Student: What is the target, and where is its site?

Tutor: It is a helix-turn-helix transcriptional regulator from Bacilli. The binder, an antibody Fv, sits against an early helix, a patch further along the chain and a stretch near the C-terminus. All structures and outcomes here are computed predictions, unverified by measurement.

Student: The target sequence is: MLGRNIKLLRISENLSQDDLAKKIKVSKQSIYVWEKGEVLPDCENLMILSKYFDISIDSLVNTKLSISKTNTKTSEK

The starting design, numbered sequentially along each chain, is: VH: EVQLVQSGAEVKKPGASVKVSCKASGYTFTKYHMHWVRQAPGQGLEWIGYIIPRYGTTTYARKFQGRVTMTADTSTSTVYMELSSLRSEDTAVYYCARRLGLIGIIFGYWGQGTLVTVSS VL: DVQVTQSPSSLSASVGDRVTITCRSSQSISPDDPYATLSWYLHKPGKAPQLLIYEISSRASGVPDRFSGSGSGTDFTLTISSLQPEDFATYYCQQSNLTSATFGQGTKVEIK

Modelled complex:
Amino acid sequence: MLGRNIKLLRISENLSQDDLAKKIKVSKQSIYVWEKGEVLPDCENLMILSKYFDISIDSLVNTKLSISKTNTKTSEK
Amino acid sequence: EVQLVQSGAEVKKPGASVKVSCKASGYTFTKYHMHWVRQAPGQGLEWIGYIIPRYGTTTYARKFQGRVTMTADTSTSTVYMELSSLRSEDTAVYYCARRLGLIGIIFGYWGQGTLVTVSS
Amino acid sequence: DVQVTQSPSSLSASVGDRVTITCRSSQSISPDDPYATLSWYLHKPGKAPQLLIYEISSRASGVPDRFSGSGSGTDFTLTISSLQPEDFATYYCQQSNLTSATFGQGTKVEIK
Repeated sequence: MLGRNIKLLRISENLSQDDLAKKIKVSKQSIYVWEKGEVLPDCENLMILSKYFDISIDSLVNTKLSISKTNTKTSEK
Repeated sequence: EVQLVQSGAEVKKPGASVKVSCKASGYTFTKYHMHWVRQAPGQGLEWIGYIIPRYGTTTYARKFQGRVTMTADTSTSTVYMELSSLRSEDTAVYYCARRLGLIGIIFGYWGQGTLVTVSS
Repeated sequence: DVQVTQSPSSLSASVGDRVTITCRSSQSISPDDPYATLSWYLHKPGKAPQLLIYEISSRASGVPDRFSGSGSGTDFTLTISSLQPEDFATYYCQQSNLTSATFGQGTKVEIK
């Protein structure tokens, strides 16, 4: 779930894996393995991702983000 | 109460530029992409592109690459769209639109529209 | 680029009629697709467009029950079960992915 959410957020900002890696100062390989779900980000990198995308760690980890999950008048999640 | 309030109508000559503003309220401005869509007289809706206000980064539809520039001022919660090298076929109502959710492009909230008329 | 084609381009109908508008997308949209979806908008002259249906079949807030959306793959339908006077407008389908959107050319619904 987490890896899928990272990929959706990245693509939504029109970023390549290399682009995101540069912005949050990790290797491109780190982004790749996180998105595939092979390796989980550590707590520090989770906080960096949360701050970068302006989304709570809880949402990043526990909410299935998708284009079809955006159904409220206020649109705050 | 999400609200998007756009600047007033513009009349321009071919070759000029126009800059339309869209002031947002009722939500956290930096959390959502802002899109622009236009409709020329007798034509359908046409998506132009978007800006990410938090970073100022943009994505433009291929047709508008090189002629459109979008900017954001987070201190005033305002997005601007500038279209240059205007032609008569750029006559249209231009809308800003905020997406419904945090990802994907579903336009839940629209500005009132700005008529841009390009005539010689 | 994704191509989106609506049918018909226009139609004439009377109050109370059942109206069906179709939309075809060149890109297939899988069930529960996290990357792509289809939406419907209503647009009246002098007004901003209004979201009617998102996620293929979900009605937006305040949209009456007479509006319904369906479809999968490449073919999608907006149905108005009993046309009302306020429903005479132009309707647009929109295919969207995470970074771009494509509108159909529109379907004008006119009073007969």

I'll call binder residues heavy or light, and the best design so far the template.

I'm deciding whether to order heavy Y55R/light P34E. Heavy Tyr55 lies against target Tyr52 and hydrogen-bonds to its backbone; light Pro34 touches target Leu8 and shares a backbone hydrogen bond with Ile67. Does the variant bind better or worse?

Tutor: Better; predicted binding improves, and this becomes the template. Heavy Arg55 keeps the tyrosine's contacts, hydrogen-bonds to the target Tyr52 side chain and forms a salt bridge with Glu13. Light Glu34 pairs with target Arg4. Complementary charges may help, though neither swap is isolated.

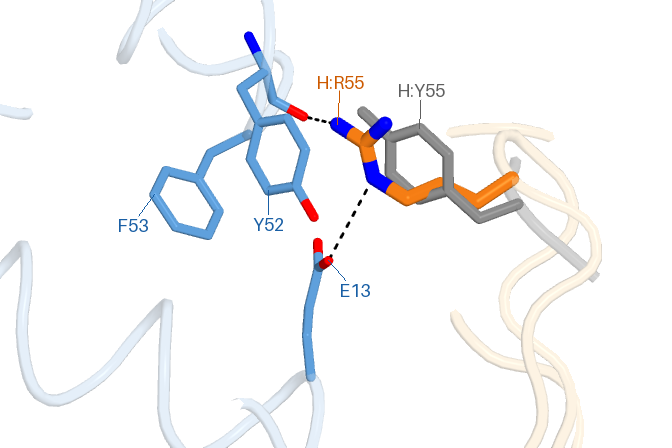
Heavy Y55R, with the old side chain gray, the new one orange, and target Glu13, Tyr52 and Phe53 blue. These views use one predicted model apiece and draw its polar contacts as dashes; some don't hold up in repeat predictions, and the text doesn't count them.

Student: Explain what heavy I52V does. Ile52, in CDR-H2, rests against target Glu13.

Tutor: It leaves predicted binding about unchanged, so the template stays. Valine still reaches Glu13, suggesting that the extra methyl group is dispensable.

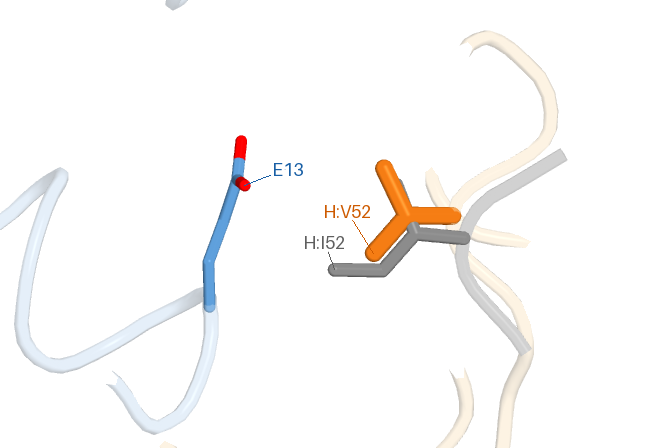
Heavy I52V beside target Glu13.

Student: Does heavy R55V/heavy L100N/light L98A strengthen binding? Arg55 holds target Glu13 and Tyr52, Leu100 grazes target Thr72, and Leu98 nestles against target Leu8, Ile11 and Ile67.

Tutor: No, modelled binding weakens greatly. Heavy Val55 disengages and light Ala98 keeps only target Ile11, although heavy Asn100 reaches target Lys69 and Thr70. Lost polar contacts and reduced hydrophobic packing could both contribute.

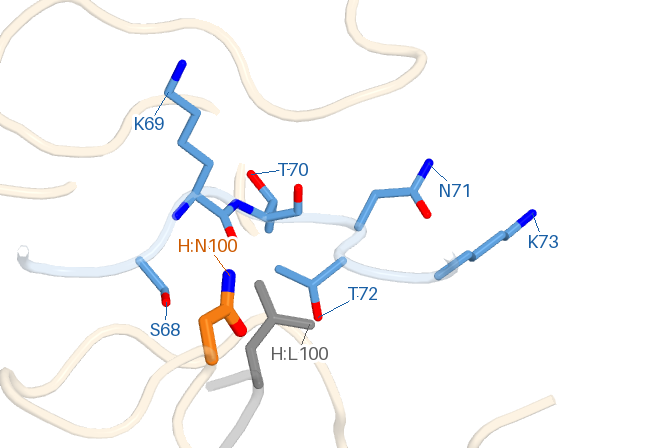
Heavy L100N beside target Lys69, Thr70 and Thr72.

Student: Light Asn97, in CDR-L3, only brushes target Ile67. What's the effect of N97S?

Tutor: Neutral, in the predictions. Serine is equally peripheral, which probably explains it. The template keeps asparagine.

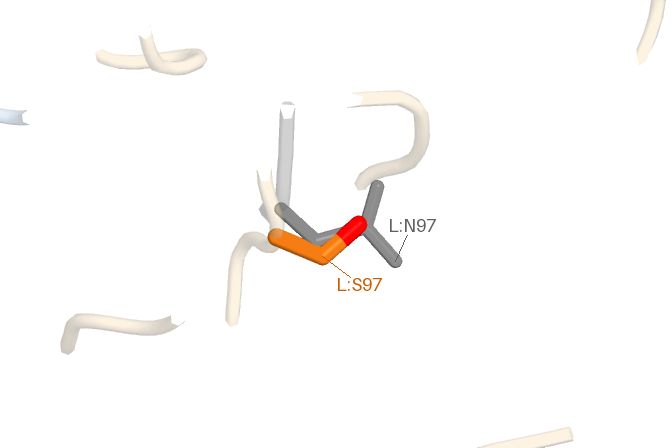
Light N97S, with no target residue close enough to draw.

Student: Heavy R55F replaces the arginine bonded to target Glu13 and Tyr52. Better or worse?

Tutor: Worse; predicted binding drops. Phenylalanine lies against Tyr52 but makes none of the polar bonds, so a purely nonpolar side chain may suit this spot poorly.

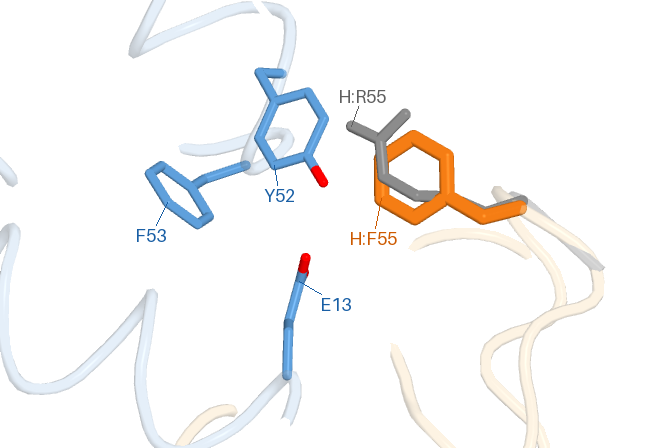
Heavy R55F beside target Glu13, Tyr52 and Phe53.

Student: Explain what heavy I106Y does. Ile106, in CDR-H3, skims target Ile67.

Tutor: It impairs computed binding. Tyrosine just reaches target Thr70, while heavy Ile103 and light Leu98 lose target Ile67. The larger ring may disturb its neighbours' packing.

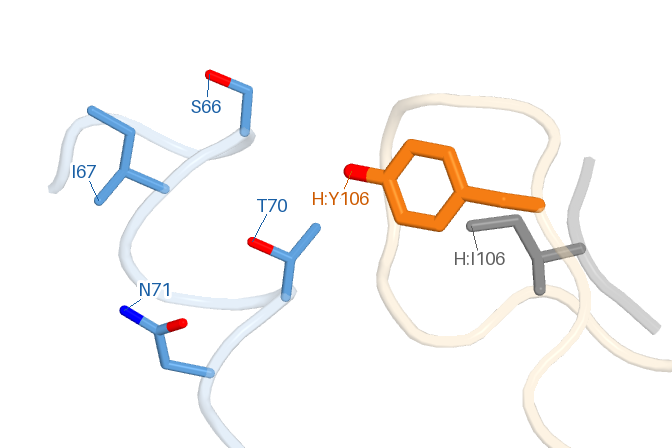
Heavy I106Y near target Ile67 and Thr70.

Student: Does heavy R55V/light A36W/light S61E bring stronger binding? Arg55 engages target Glu13 and Tyr52, Ala36 grazes target Ile67, and Ser61 has no lasting contact.

Tutor: No, binding is predicted to weaken. Heavy Val55 scarcely reaches target Tyr52, and neither new light residue adds contact. Losing arginine's bonds is a plausible cause, but the swaps aren't separated.

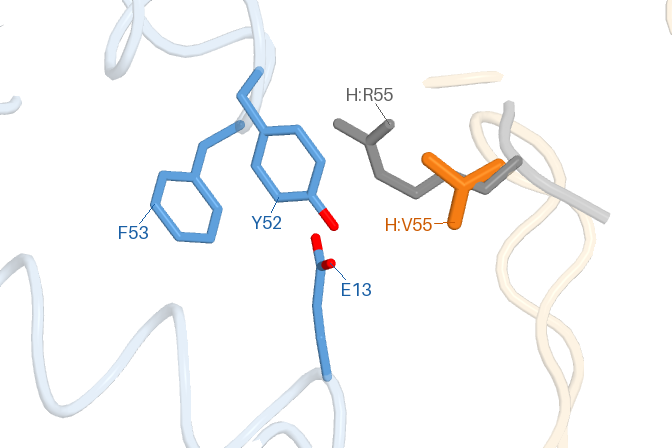
Heavy R55V beside target Glu13, Tyr52 and Phe53.

Student: What's the effect of heavy R55H, again replacing the partner of target Glu13 and Tyr52?

Tutor: Neutral in the predictions; the template keeps arginine. Histidine leans on Tyr52 without the salt bridge, so that bridge appears dispensable. Its polarity may matter, but the contacts don't explain why it outperforms phenylalanine.

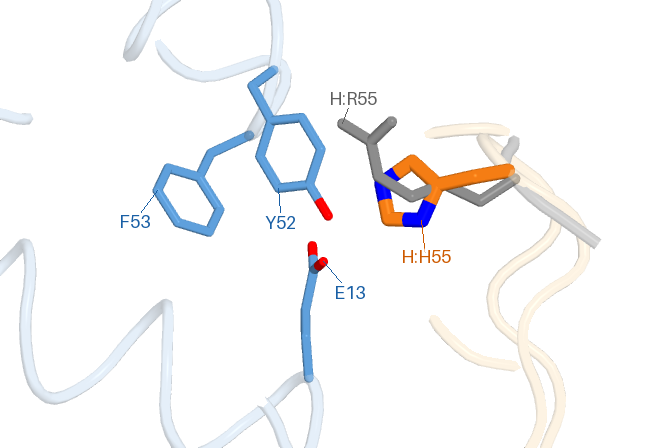
Heavy R55H beside target Glu13, Tyr52 and Phe53.

Student: Is heavy L100H/heavy G104T/light T37H better or worse? Leu100 brushes target Thr72, Gly104 skims target Ser12 and Ile67, and Thr37 rests on that same Ile67.

Tutor: Neither; predicted binding is about the same, and the template stays. The binder shifts, heavy His100 grazes target Ser68, and heavy Thr104 hydrogen-bonds to it. Light His37 disengages, and other packing on target Ile67 recedes. Gains and losses may cancel.

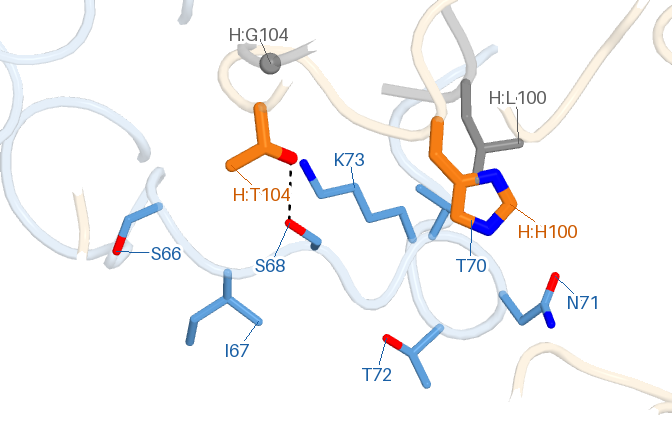
Heavy L100H/G104T near target Ile67, Ser68 and Thr72.

Student: Explain what heavy Y50M/R55K/L100N does. Tyr50 hydrogen-bonds to the backbone of target Ser12, Arg55 holds target Glu13 and Tyr52, and Leu100 just reaches target Thr72.

Tutor: It impairs predicted binding. Heavy Lys55 preserves the salt bridge and the bond to the target Tyr52 backbone, and heavy Asn100 meets target Thr70. Heavy Met50, lacking tyrosine's hydroxyl, only brushes target Ser12. That missing hydrogen bond is a reasonable suspect, though any of the three swaps could contribute.

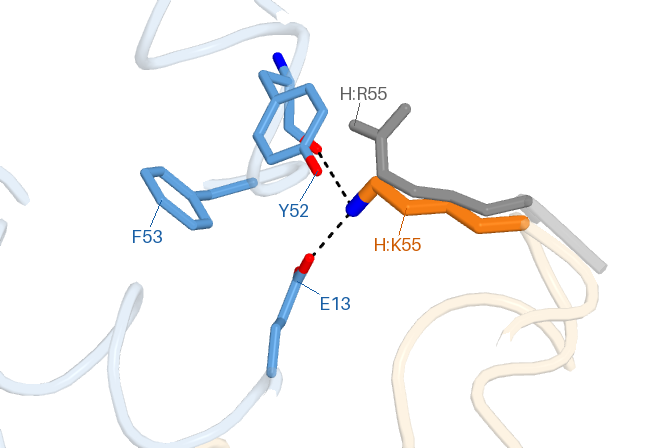
Heavy R55K beside target Glu13, Tyr52 and Phe53.

Student: Does heavy G104L bring stronger binding? That glycine makes only faint contact with target Ser12 and Ile67.

Tutor: Yes, stronger binding is predicted, and the swap joins the template. Leucine itself only grazes target Ser66, but the binder resettles: heavy His33, Leu100 and Ile103 now meet target Ser12, Ser68 and Leu9, respectively. Some packing on target Ile67 goes, as does that of light Glu55 on target Ser68. The benefit seems indirect, perhaps from reshaping CDR-H3.

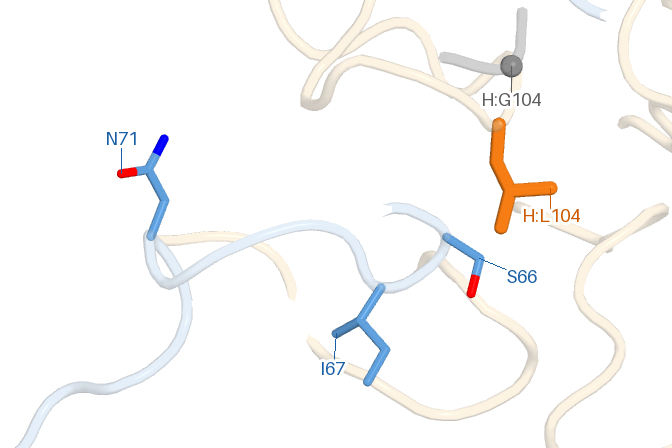
Heavy G104L near target Ser66, Ile67 and Asn71.

Student: What's the effect of heavy Y50T/R55Y/Y109T? Tyr50 bonds to the target Ser12 backbone, Arg55 engages target Glu13 and Tyr52, and Tyr109 makes no consistent contact.

Tutor: Strongly negative, as modelled. Neither threonine engages the target, and heavy Tyr55 lies against target Tyr52 without arginine's polar bonds. CDR-H2 thus gives up bonds at two positions, which may account for the large drop. An indirect effect of heavy Thr109 can't be excluded.

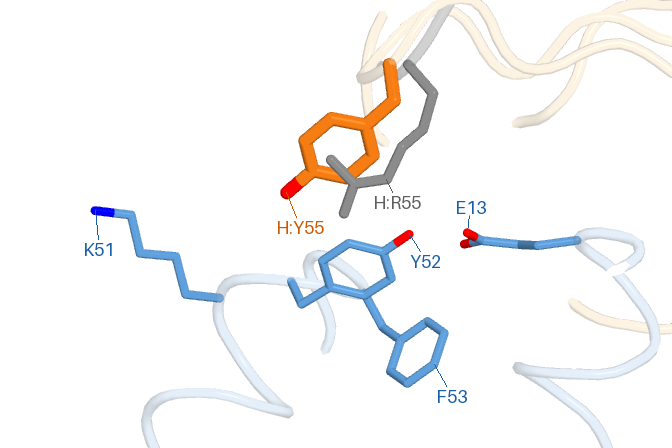
Heavy R55Y beside target Glu13, Lys51, Tyr52 and Phe53.

Student: I'm weighing heavy R55H/R99Q. Arg55 is the partner of target Glu13 and Tyr52, while Arg99, in CDR-H3, skims target Ser12. Better or worse than the template?

Tutor: Neither; computed binding is about the same, so the template stands. Heavy His55 rests on target Tyr52 and hydrogen-bonds to its backbone, while heavy Gln99 has no lasting contact. Histidine again seems an adequate substitute, and heavy Arg99 had little contact to lose.

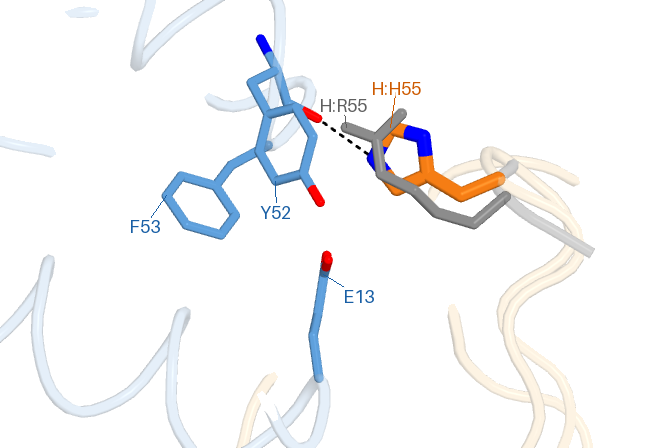
Heavy R55H beside target Glu13, Tyr52 and Phe53.

Student: Explain what heavy I52V/R99Q/I103V does. Ile52 touches target Glu13, Arg99 grazes target Ser12, and Ile103 sits among target Leu8, Leu9, Leu65 and Ser66.

Tutor: It enhances predicted binding, and all three swaps enter the template. Heavy Val52 keeps target Glu13, and heavy Gln99 stays off the target. Heavy Val103 retains the three target leucines and trades Ser66 for Ser12, so the smaller branched side chain may fit this hydrophobic patch more comfortably. The other two swaps appeared in neutral variants, which points toward I103V, but it is never tested alone.

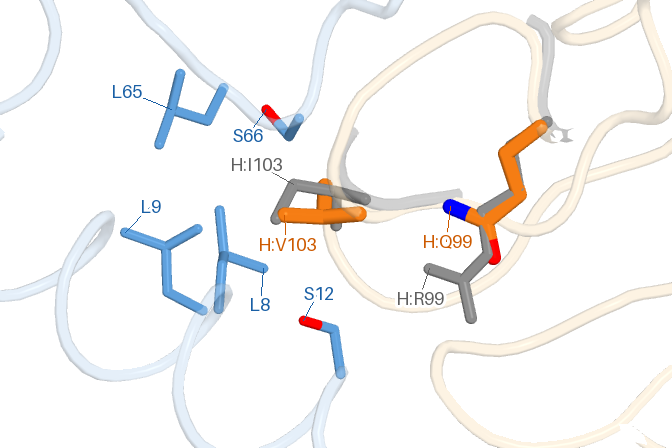
Heavy I103V/R99Q with target Leu8, Leu9, Ser12, Leu65 and Ser66.

Student: Does heavy H33Y/light L98N strengthen binding? His33, in CDR-H1, lies against target Ser12, and Leu98 covers target Leu8 and Ile11.

Tutor: No, predicted binding weakens greatly. The binder can't be placed reliably, so there are no new contacts to interpret. Tyrosine might crowd target Ser12, and polar asparagine is a poor match for two hydrophobic side chains, but both ideas rest on chemistry alone.

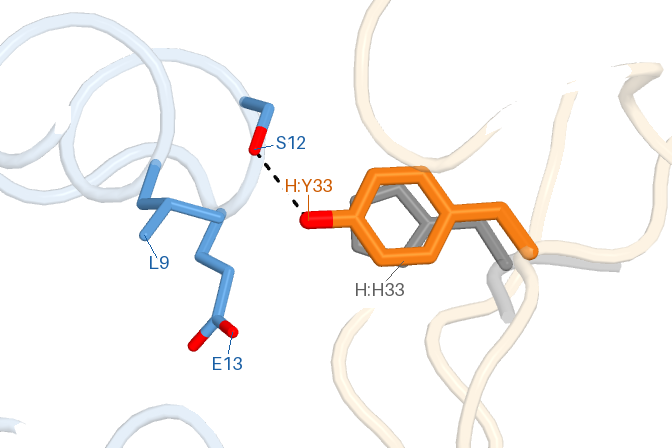
Heavy H33Y with target Leu9, Ser12 and Glu13.

Student: What's the effect of heavy V103P? The valine nestles among target Leu8, Leu9, Ser12 and Leu65.

Tutor: Strongly negative in the predictions. Proline keeps only Leu8 and Leu65, and the binder moves. Heavy Leu100 and Ile106 pick up target Ile67, but heavy Leu100 leaves target Ser68, heavy Leu102 leaves target Asn71, and light Glu34 loses its hydrogen bond to target Ser66. Proline's ring restricts the backbone, so it probably distorts the loop as well as covering less of the patch.

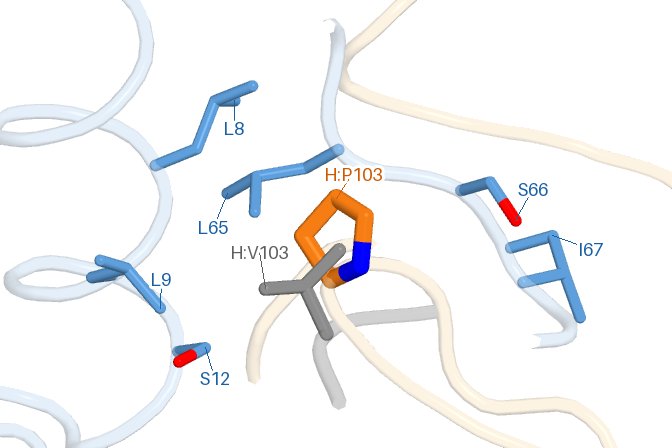
Heavy V103P among target Leu8, Leu9, Ser12 and Leu65.

Student: Would heavy H33Q/V52N bind better or worse? His33 rests on target Ser12, and Val52 on target Glu13.

Tutor: Much worse; modelled binding drops steeply. Heavy Gln33 gains a hydrogen bond to the target Ser12 backbone, but heavy Asn52 hardly reaches target Glu13, and heavy Val103 loses target Leu9 and Ser12. The new bond apparently can't repay the lost packing, though each swap's share is unknown.

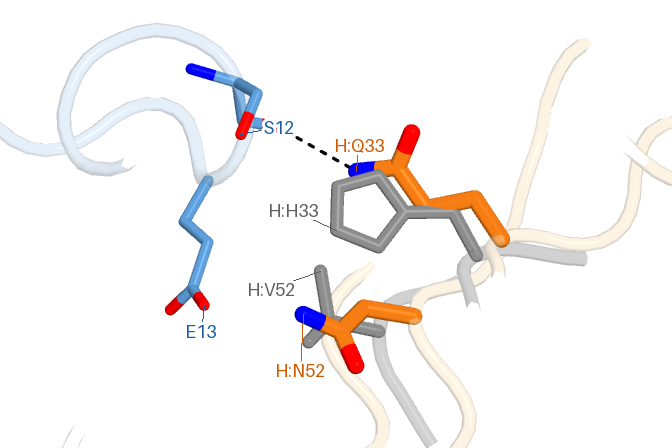
Heavy H33Q/V52N beside target Ser12 and Glu13.

Student: Explain what heavy G101Q/light Y35P/light E55V does. Gly101 brushes target Ser68 and Asn71, Tyr35 lies across target Lys7 and Leu8, and Glu55 hydrogen-bonds to both the backbone and side chain of target Ser68.

Tutor: It impairs predicted binding. The binder shifts, and heavy Gln101 settles against target Ser68, but light Pro35 keeps only target Leu8 and light Val55 disengages. Valine's side chain can't accept hydrogen bonds, and proline offers less surface than tyrosine, so these losses together may outweigh the new contact.

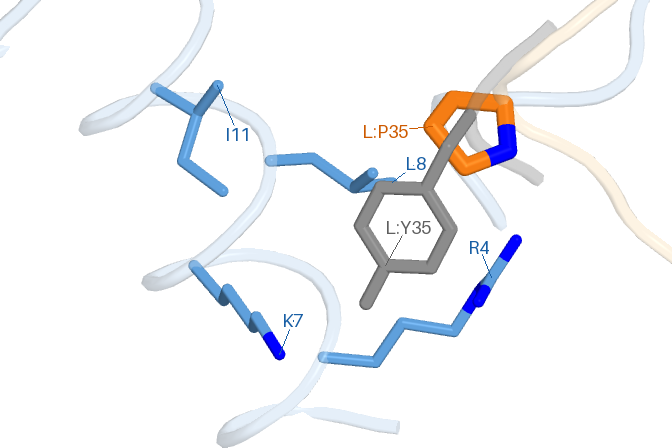
Light Y35P beside target Arg4, Lys7, Leu8 and Ile11.

Student: Which design comes out best overall?

Tutor: The one carrying heavy I52V/Y55R/R99Q/I103V/G104L and light P34E. It is predicted to bind far better than the start, with a confidently modelled interface.

Its sequence is: VH: EVQLVQSGAEVKKPGASVKVSCKASGYTFTKYHMHWVRQAPGQGLEWIGYIVPRRGTTTYARKFQGRVTMTADTSTSTVYMELSSLRSEDTAVYYCARQLGLVLIIFGYWGQGTLVTVSS VL: DVQVTQSPSSLSASVGDRVTITCRSSQSISPDDEYATLSWYLHKPGKAPQLLIYEISSRASGVPDRFSGSGSGTDFTLTISSLQPEDFATYYCQQSNLTSATFGQGTKVEIK

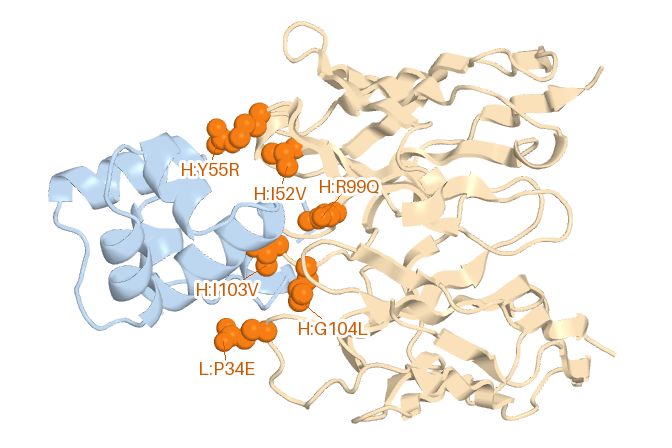
The final complex, with the target pale blue, the binder pale orange, and side chains that differ from the start as orange spheres.

Student: So what does this target want from a binder?

Tutor: The predictions favor a hydrophobic centre. A compact branched side chain at heavy 103 fits among target Leu8, Leu9 and Leu65, while light Leu98 and Tyr35 cover the helix around target Lys7, Leu8 and Ile11. Heavy His33 and a valine or isoleucine at heavy 52 rest on target Ser12 and Glu13. Leucine at heavy 104 seems to help by changing how the binder sits.

Around that centre, they favor polar partners: heavy Tyr50 for the target Ser12 backbone, heavy Arg54 for target Glu13, light Glu34 for target Arg4, and light Glu55 for target Ser68. Heavy 55 does best with arginine or histidine against target Tyr52, and its salt bridge is absent from the final model.

They disfavor proline at heavy 103, phenylalanine at heavy 55 and tyrosine at heavy 106. With less certainty, because the swaps come in groups, they also argue against valine at heavy 55, replacing heavy His33 or Tyr50, and making light 98 small or polar.